# A nanobody against a Bacteroides DUF2693 protein

The surface this nanobody covers on its target, a DUF2693 domain-containing protein from Bacteroides, spans a short helix, neighbouring loops and several strands, and mixes aromatic with charged side chains. The structures are models, and every effect on binding is a prediction drawn from them.

Target sequence: MKRKIDKSKLESCKLVWKKRIAAEKGISEKCAEKTVQSCIELIERMLYGNAMIAFHKQDGTFCMEQGTLVGYEKDFHREFKITSRQMSVVYWSMEQHAWRRFMIGNLLEWKAIV

Starting nanobody: QVQLQESGGGLVQPGGSLRLSCAASGRTDSIGAMSWFRQAPGKEREFVAVAIWFGGETFYADSVQGRFTVSRDDAKNTVYLQMNSLKPEDTAVYYCAIASLDDDGDLSTYWGQGTQVTVSA

Structure prediction before any mutation:
């Protein structure tokens, strides 16, 4: 990404995501906020490099794989952006050689890969 | 919203060549990676090759590296799989898959119906 995400747009997305996740998972907004913040930081990392991502698939199974957003704008020929309506995060799977996604609310943890 | 048309399969002798095509139509303005997968009888579908839409990068499964070449024609929204030095082990239904984004940035993957490749004496 060549341009910073508008701080006010980012905060409105985070608020919507937080309220939706808290409602869907039946958890406090404080817990949902931690997941949302972790997801935003993961996105920021993946725009410039690789991360090991741990999450639950929609069927409940655990998944952990290396992913990135480097190449997103080149491959899809569109600017990367986040929206309040999005429910998932797209990433390129290094292991599967494919674009995949995880649901924001299902993110467990992640670690930068150098 | 994206339709895929595969073609080019058939019966060929070991050592022969085939060229598969996959043409995308419909909403093609946000097509990303275009991939080939294959499925032999009684086996799980496996990755064969991928072409990144803009940038020209390609990746291959180890089993086909050096024998298969993926390429694309941007004007026709078409990806090709040139298969050389074919072996009986390459016998499978070959599927084309395309990643596409909607207006909200949500990912969808579309699959073709498949085209049969049979390598036998």

Residues are numbered sequentially along each chain, without an antibody numbering scheme. Each trial alters the baseline, the best design so far.

## CDR1 and its neighbouring loops

What does S30N do in CDR1? Predicted binding is unchanged, and the baseline stays. Asn30 hydrogen-bonds to the target's Arg78 just as Ser30 does, so one small polar side chain appears to stand in for the other.

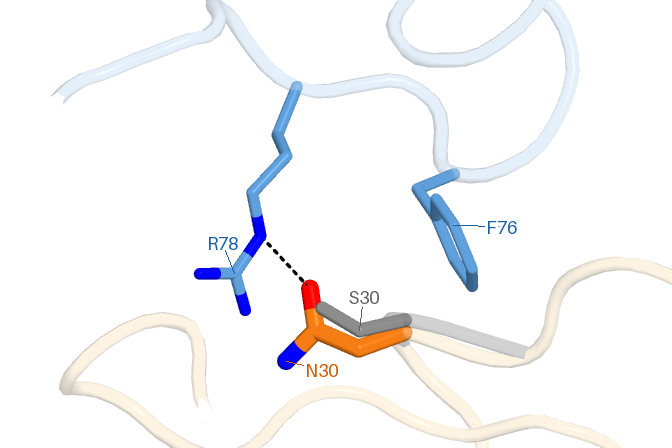
S30N beside target Phe76 and Arg78, with the old side chain gray, the new one orange and target residues blue. Throughout, dashed lines are the polar contacts of just the one model drawn; the description keeps to bonds found in a majority of the models.

What follows from pairing A33P in CDR1 with T109Y in CDR3? The modelled interface improves, and both substitutions enter the baseline. Ala33 makes a backbone hydrogen bond to target Asp75 and touches target Trp92; proline, which has no amide hydrogen, instead rests against Asp75 and target Trp99. Thr109 has no lasting contact, whereas the longer Tyr109 hydrogen-bonds to the Trp99 backbone. The binder's Phe54 and Phe59 also gain packing, while its Ala99 loses some. This trial cannot divide the credit between the two substitutions.

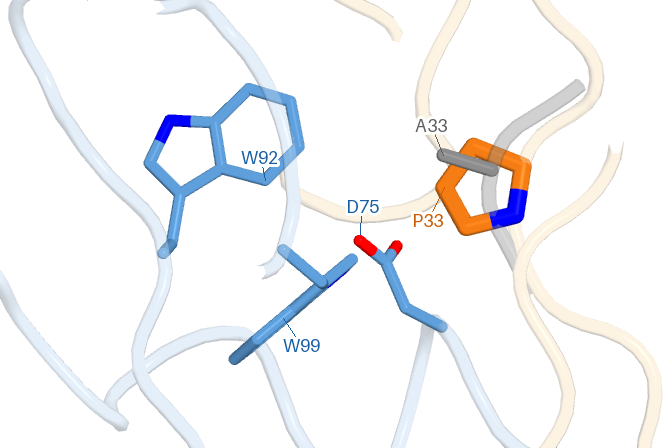
A33P with target Asp75, Trp92 and Trp99.

How do L101I and L107F fare together in CDR3? They are predicted to weaken binding and are dropped. Ile101 keeps the leucine's contacts with target Tyr72, Phe76 and Arg78. Phe107 stays on target Trp99 but trades the target's Phe76 and Arg100 for its Val90 and Arg101. The binder's Asp103 even gains a salt bridge, so the contacts do not readily explain the decline. Either new shape may fit less well than leucine.

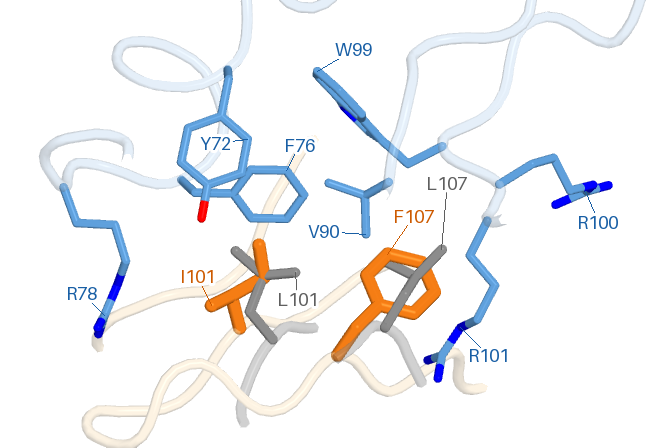
L101I and L107F among target Tyr72, Phe76, Arg78, Val90, Trp99, Arg100 and Arg101.

What happens when S30Y accompanies F54T in CDR2? Predicted binding holds steady, and neither is kept. Tyr30 lies against target Arg78 in place of hydrogen-bonding to it. Thr54 gives up the phenylalanine's contacts with target Val70, Gly71 and Asp75, but packs against target Lys74 and bonds to its backbone. The binder's Trp53 and Leu101 lose backbone hydrogen bonds. Gains and losses may roughly cancel.

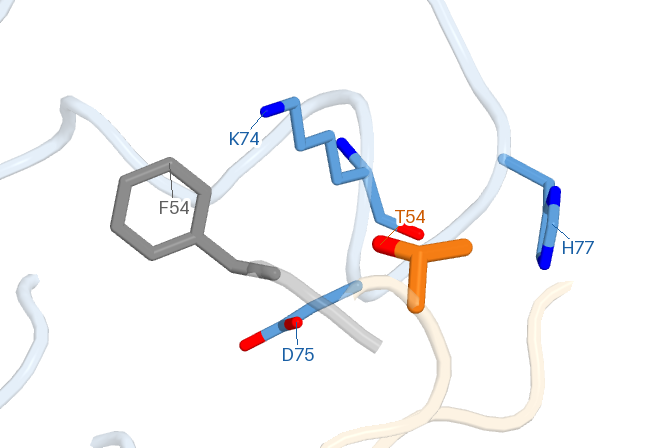
F54T near target Lys74, Asp75 and His77, with the old binder laid onto the new pose.

And S30T alone? The modelled interface is no better or worse, so Ser30 remains. Thr30 only grazes target Arg78, which suggests that the serine's hydrogen bond contributes little.

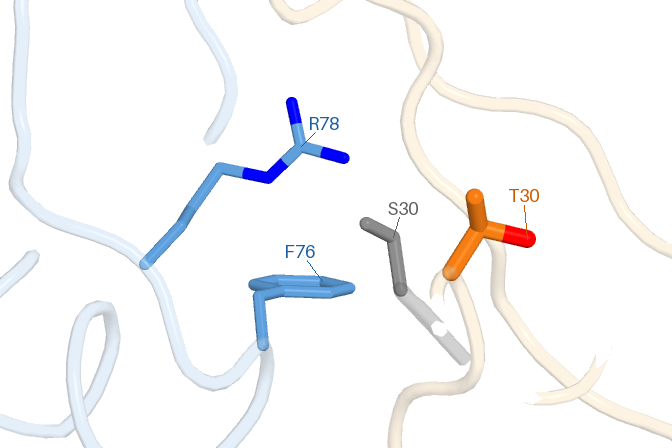
S30T beside target Phe76 and Arg78.

## Around the target's Asp75 and Trp92

What is the effect of I52R in CDR2? It is predicted to boost binding greatly and joins the baseline. Ile52 offers only packing against target Trp92. Arg52 keeps that, lies along target Asp75, forms a salt bridge with it and hydrogen-bonds to the backbone of target Val70. Arginine probably suits the site because its long stem can cover an aromatic ring while its charged tip meets the acid. Nearby, the binder's Phe54 picks up target Lys74.

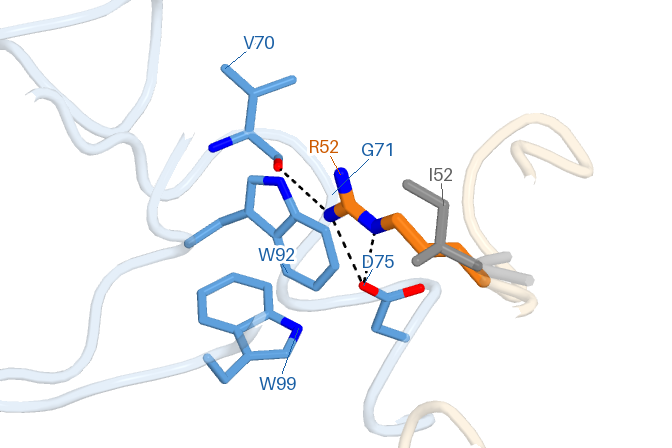
I52R with target Val70, Gly71, Asp75, Trp92 and Trp99.

How does the design respond to P33F in CDR1 plus D106R in CDR3? The modelled interface deteriorates sharply, and both are discarded. Phe33 retains the proline's partners and adds target Trp92. Asp106 only brushes target Met87 and Ser88, and Arg106 finds no stable partner. The binder's Ala99 and Asp104 lose packing, although other contacts appear. The large ring may crowd the interface, or the new positive charge may be unwelcome on this arginine-rich surface; the two cannot be separated here.

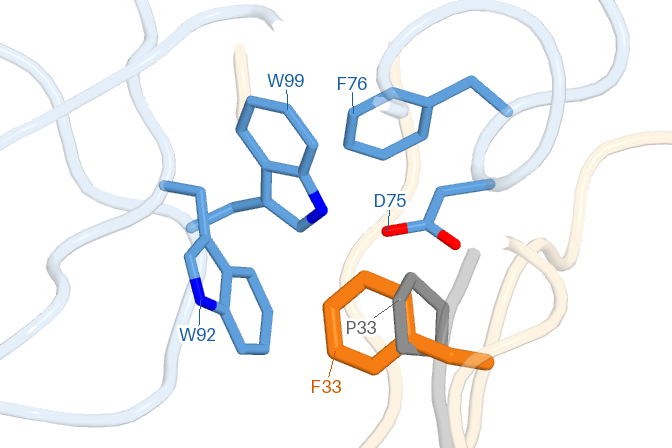
P33F with target Asp75, Phe76, Trp92 and Trp99.

Does D102E in CDR3 make a difference? Predicted binding is unchanged, and Asp102 stays. Both residues bond to target Arg78 through their backbone, so side-chain length plausibly matters little. Elsewhere, the binder's Asp104 loses its salt bridge to target Arg85 while its Asp106 gains one to target Arg101.

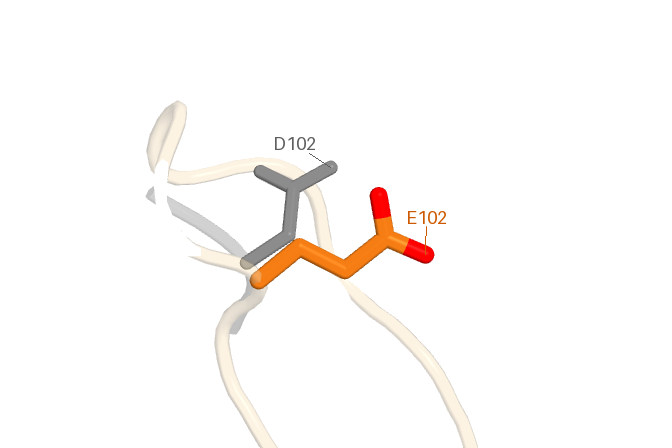
D102E, with no target residue close enough to be drawn.

What about F59Y in CDR2? Predicted binding stays level, and the baseline stands. Tyr59 covers target Trp92 and His97 as Phe59 does, and its hydroxyl finds no hydrogen bond to the target.

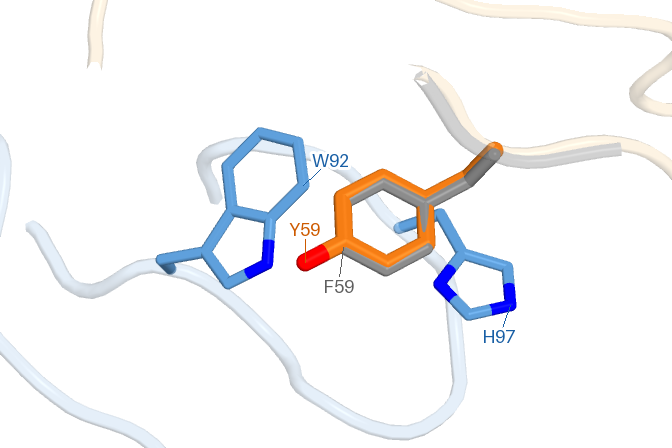
F59Y against target Trp92 and His97.

What comes of combining F59L with A99S in CDR3? The modelled interface neither improves nor deteriorates, and the pair is set aside. Leu59 scarcely reaches target Trp92 and His97, and Ser99 loosens the alanine's contact with target Phe76. The binder's Arg52 and Tyr109 lose their hydrogen bonds to the target backbone. In possible compensation, its Asp106 bonds to the backbone of target Ser88 and its Leu107 gains packing.

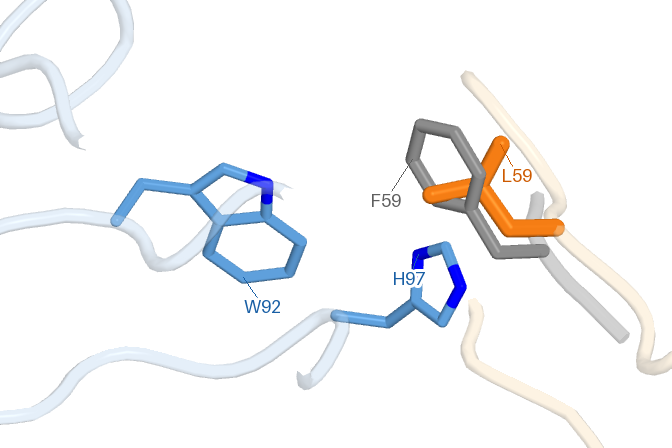
F59L near target Trp92 and His97.

How does F59H compare? It leaves predicted binding where it was and is not adopted. His59 keeps the contact with target His97 but lets go of target Trp92. Position 59 seems tolerant, since none of these replacements shifts the outcome.

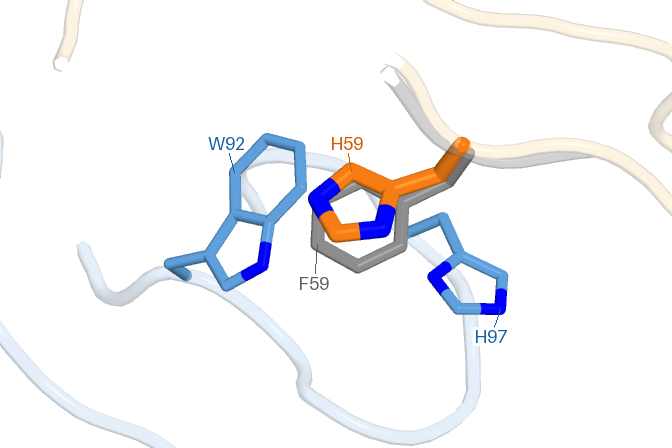
F59H near target Trp92 and His97.

## CDR3 and the contacts around it

What does S100E bring to CDR3? Predicted binding is unaffected, so the binder keeps Ser100. Serine and glutamate alike merely skim target Phe76, and the added charge finds no salt bridge. The binder's Ile31 gains a backbone hydrogen bond to target His77, to no evident benefit.

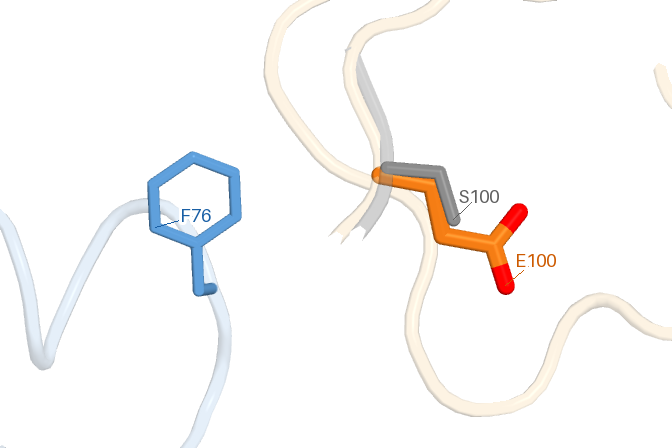
S100E beside target Phe76.

What does G105N do further along the loop? It is predicted to strengthen binding and is carried forward. Gly105, lacking a side chain, hardly meets target Arg78 and Val90. Asn105 hydrogen-bonds to the target's Tyr72, Arg78 and Gln86 and to the backbone of its Lys81. An amide both donates and accepts hydrogen bonds, which likely suits this polar niche. The binder's Asp104 also gains a bond to target Thr83 and its Ile31 one to target His77, while its Leu101 loses a backbone bond to Arg78.

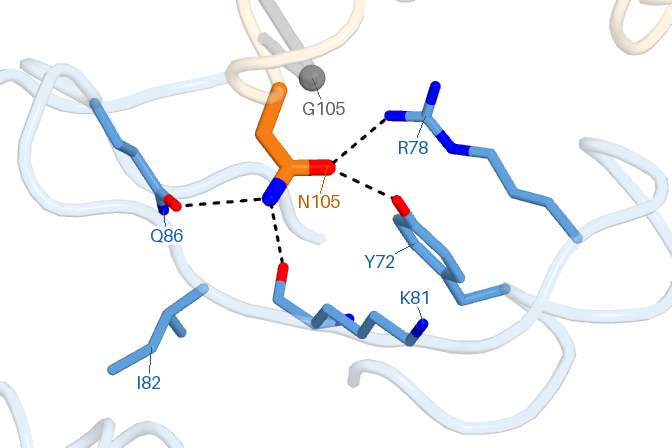
G105N among target Tyr72, Arg78, Lys81, Ile82 and Gln86.

What is the result of Y109F in CDR3? Predicted binding is reduced, and Tyr109 is retained. Without the hydroxyl, the hydrogen bond to the backbone of target Trp99 disappears and the ring holds no steady contact. The binder's Ala99 also slips off target Phe76. This suggests that the hydroxyl helps anchor the loop, although the F59L and A99S design loses the same bond without a net cost, perhaps offset by its new contacts.

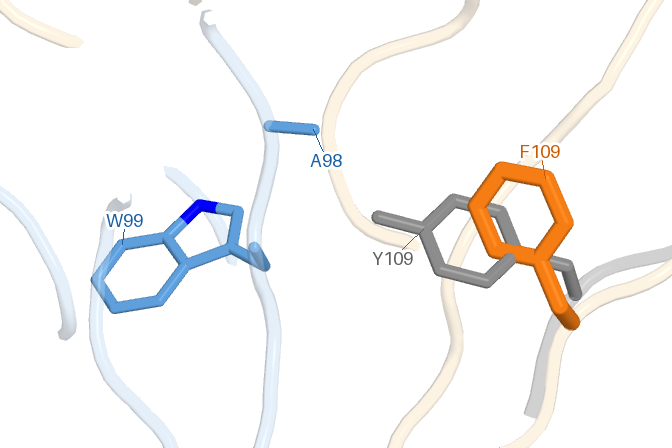
Y109F beside target Ala98 and Trp99.

Where do R52N in CDR2 and D104L in CDR3 lead? Together they are predicted to diminish binding severely, and neither is kept. The shorter, neutral Asn52 only just reaches target Asp75, losing the salt bridge and the contacts with target Val70 and Trp92. Leu104 gives up the aspartate's salt bridge to target Arg85 and hydrogen bond to target Thr83. The binder's Ile31, Trp53 and Phe54 lose contacts too. The earlier gain from I52R makes the arginine's removal a likely contributor, but the share due to D104L is unknown.

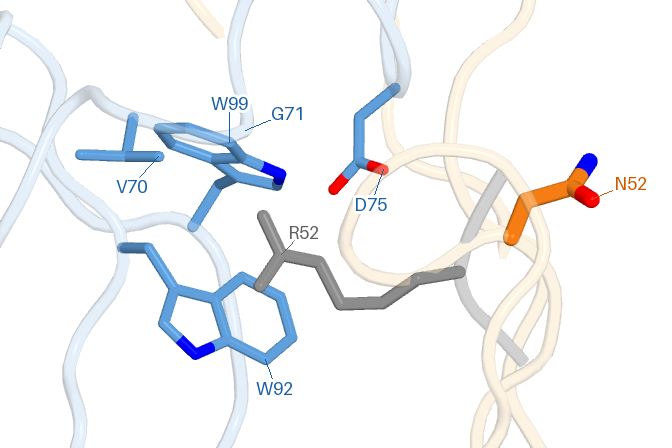
R52N with target Val70, Gly71, Asp75, Trp92 and Trp99.

Does F59Y behave differently now that the baseline contains Asn105? Predicted binding is again unchanged, and Phe59 stays. Either ring rests on target Trp92 and His97, so the hydroxyl still appears to add nothing.

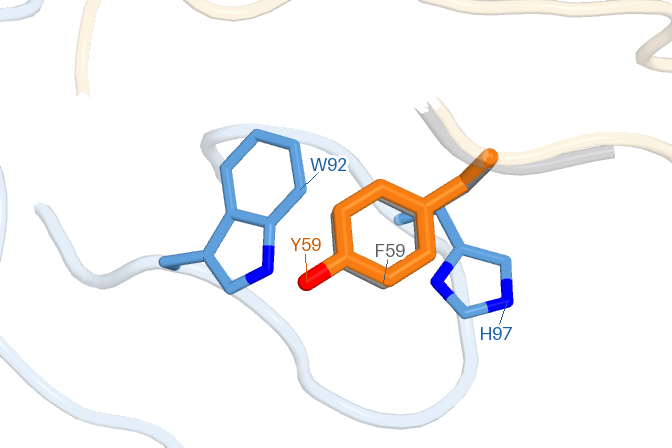
F59Y against target Trp92 and His97.

## What the target wants from a binder

The best design carries A33P, I52R, G105N and T109Y. Its interface is modelled with confidence, and its predicted binding is far better than that of the starting nanobody.

Final nanobody: QVQLQESGGGLVQPGGSLRLSCAASGRTDSIGPMSWFRQAPGKEREFVAVARWFGGETFYADSVQGRFTVSRDDAKNTVYLQMNSLKPEDTAVYYCAIASLDDDNDLSYYWGQGTQVTVSA

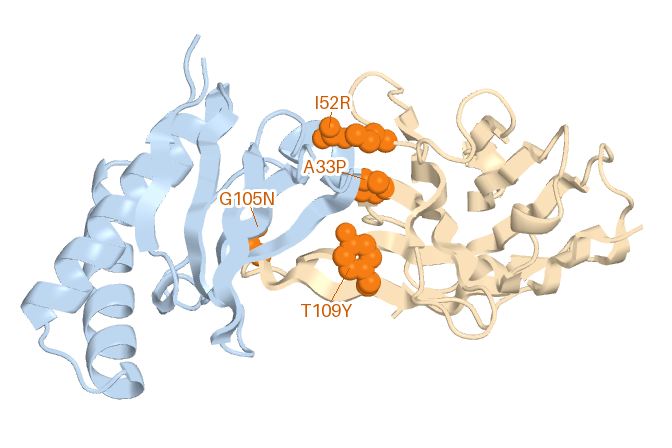
The whole final complex, with the target pale blue, the binder pale orange and side chains that differ from the start shown as orange spheres.

The predictions favor side chains that reach the target's polar groups. The clearest are arginine at binder position 52, spanning target Asp75 and Trp92; asparagine at 105, among target Tyr72, Arg78 and Gln86; and tyrosine at 109, whose hydroxyl meets the backbone of target Trp99.

Around these, the favored design keeps a compact Pro33, aromatic Trp53 and Phe54 along the target's helix and adjoining loops, and Leu101 and Leu107 against its aromatic residues. Acidic Asp104 and Asp106 face target Arg85 and Arg101. The individual worth of these supporting residues is untested. Binder positions 30, 59, 100 and 102 tolerate the substitutions tried but gain nothing from them.

The models argue against removing the hydroxyl at 109 and, as pairs, against L101I with L107F, P33F with D106R, and R52N with D104L. Extra bulk or extra contacts alone do not reliably improve predicted binding.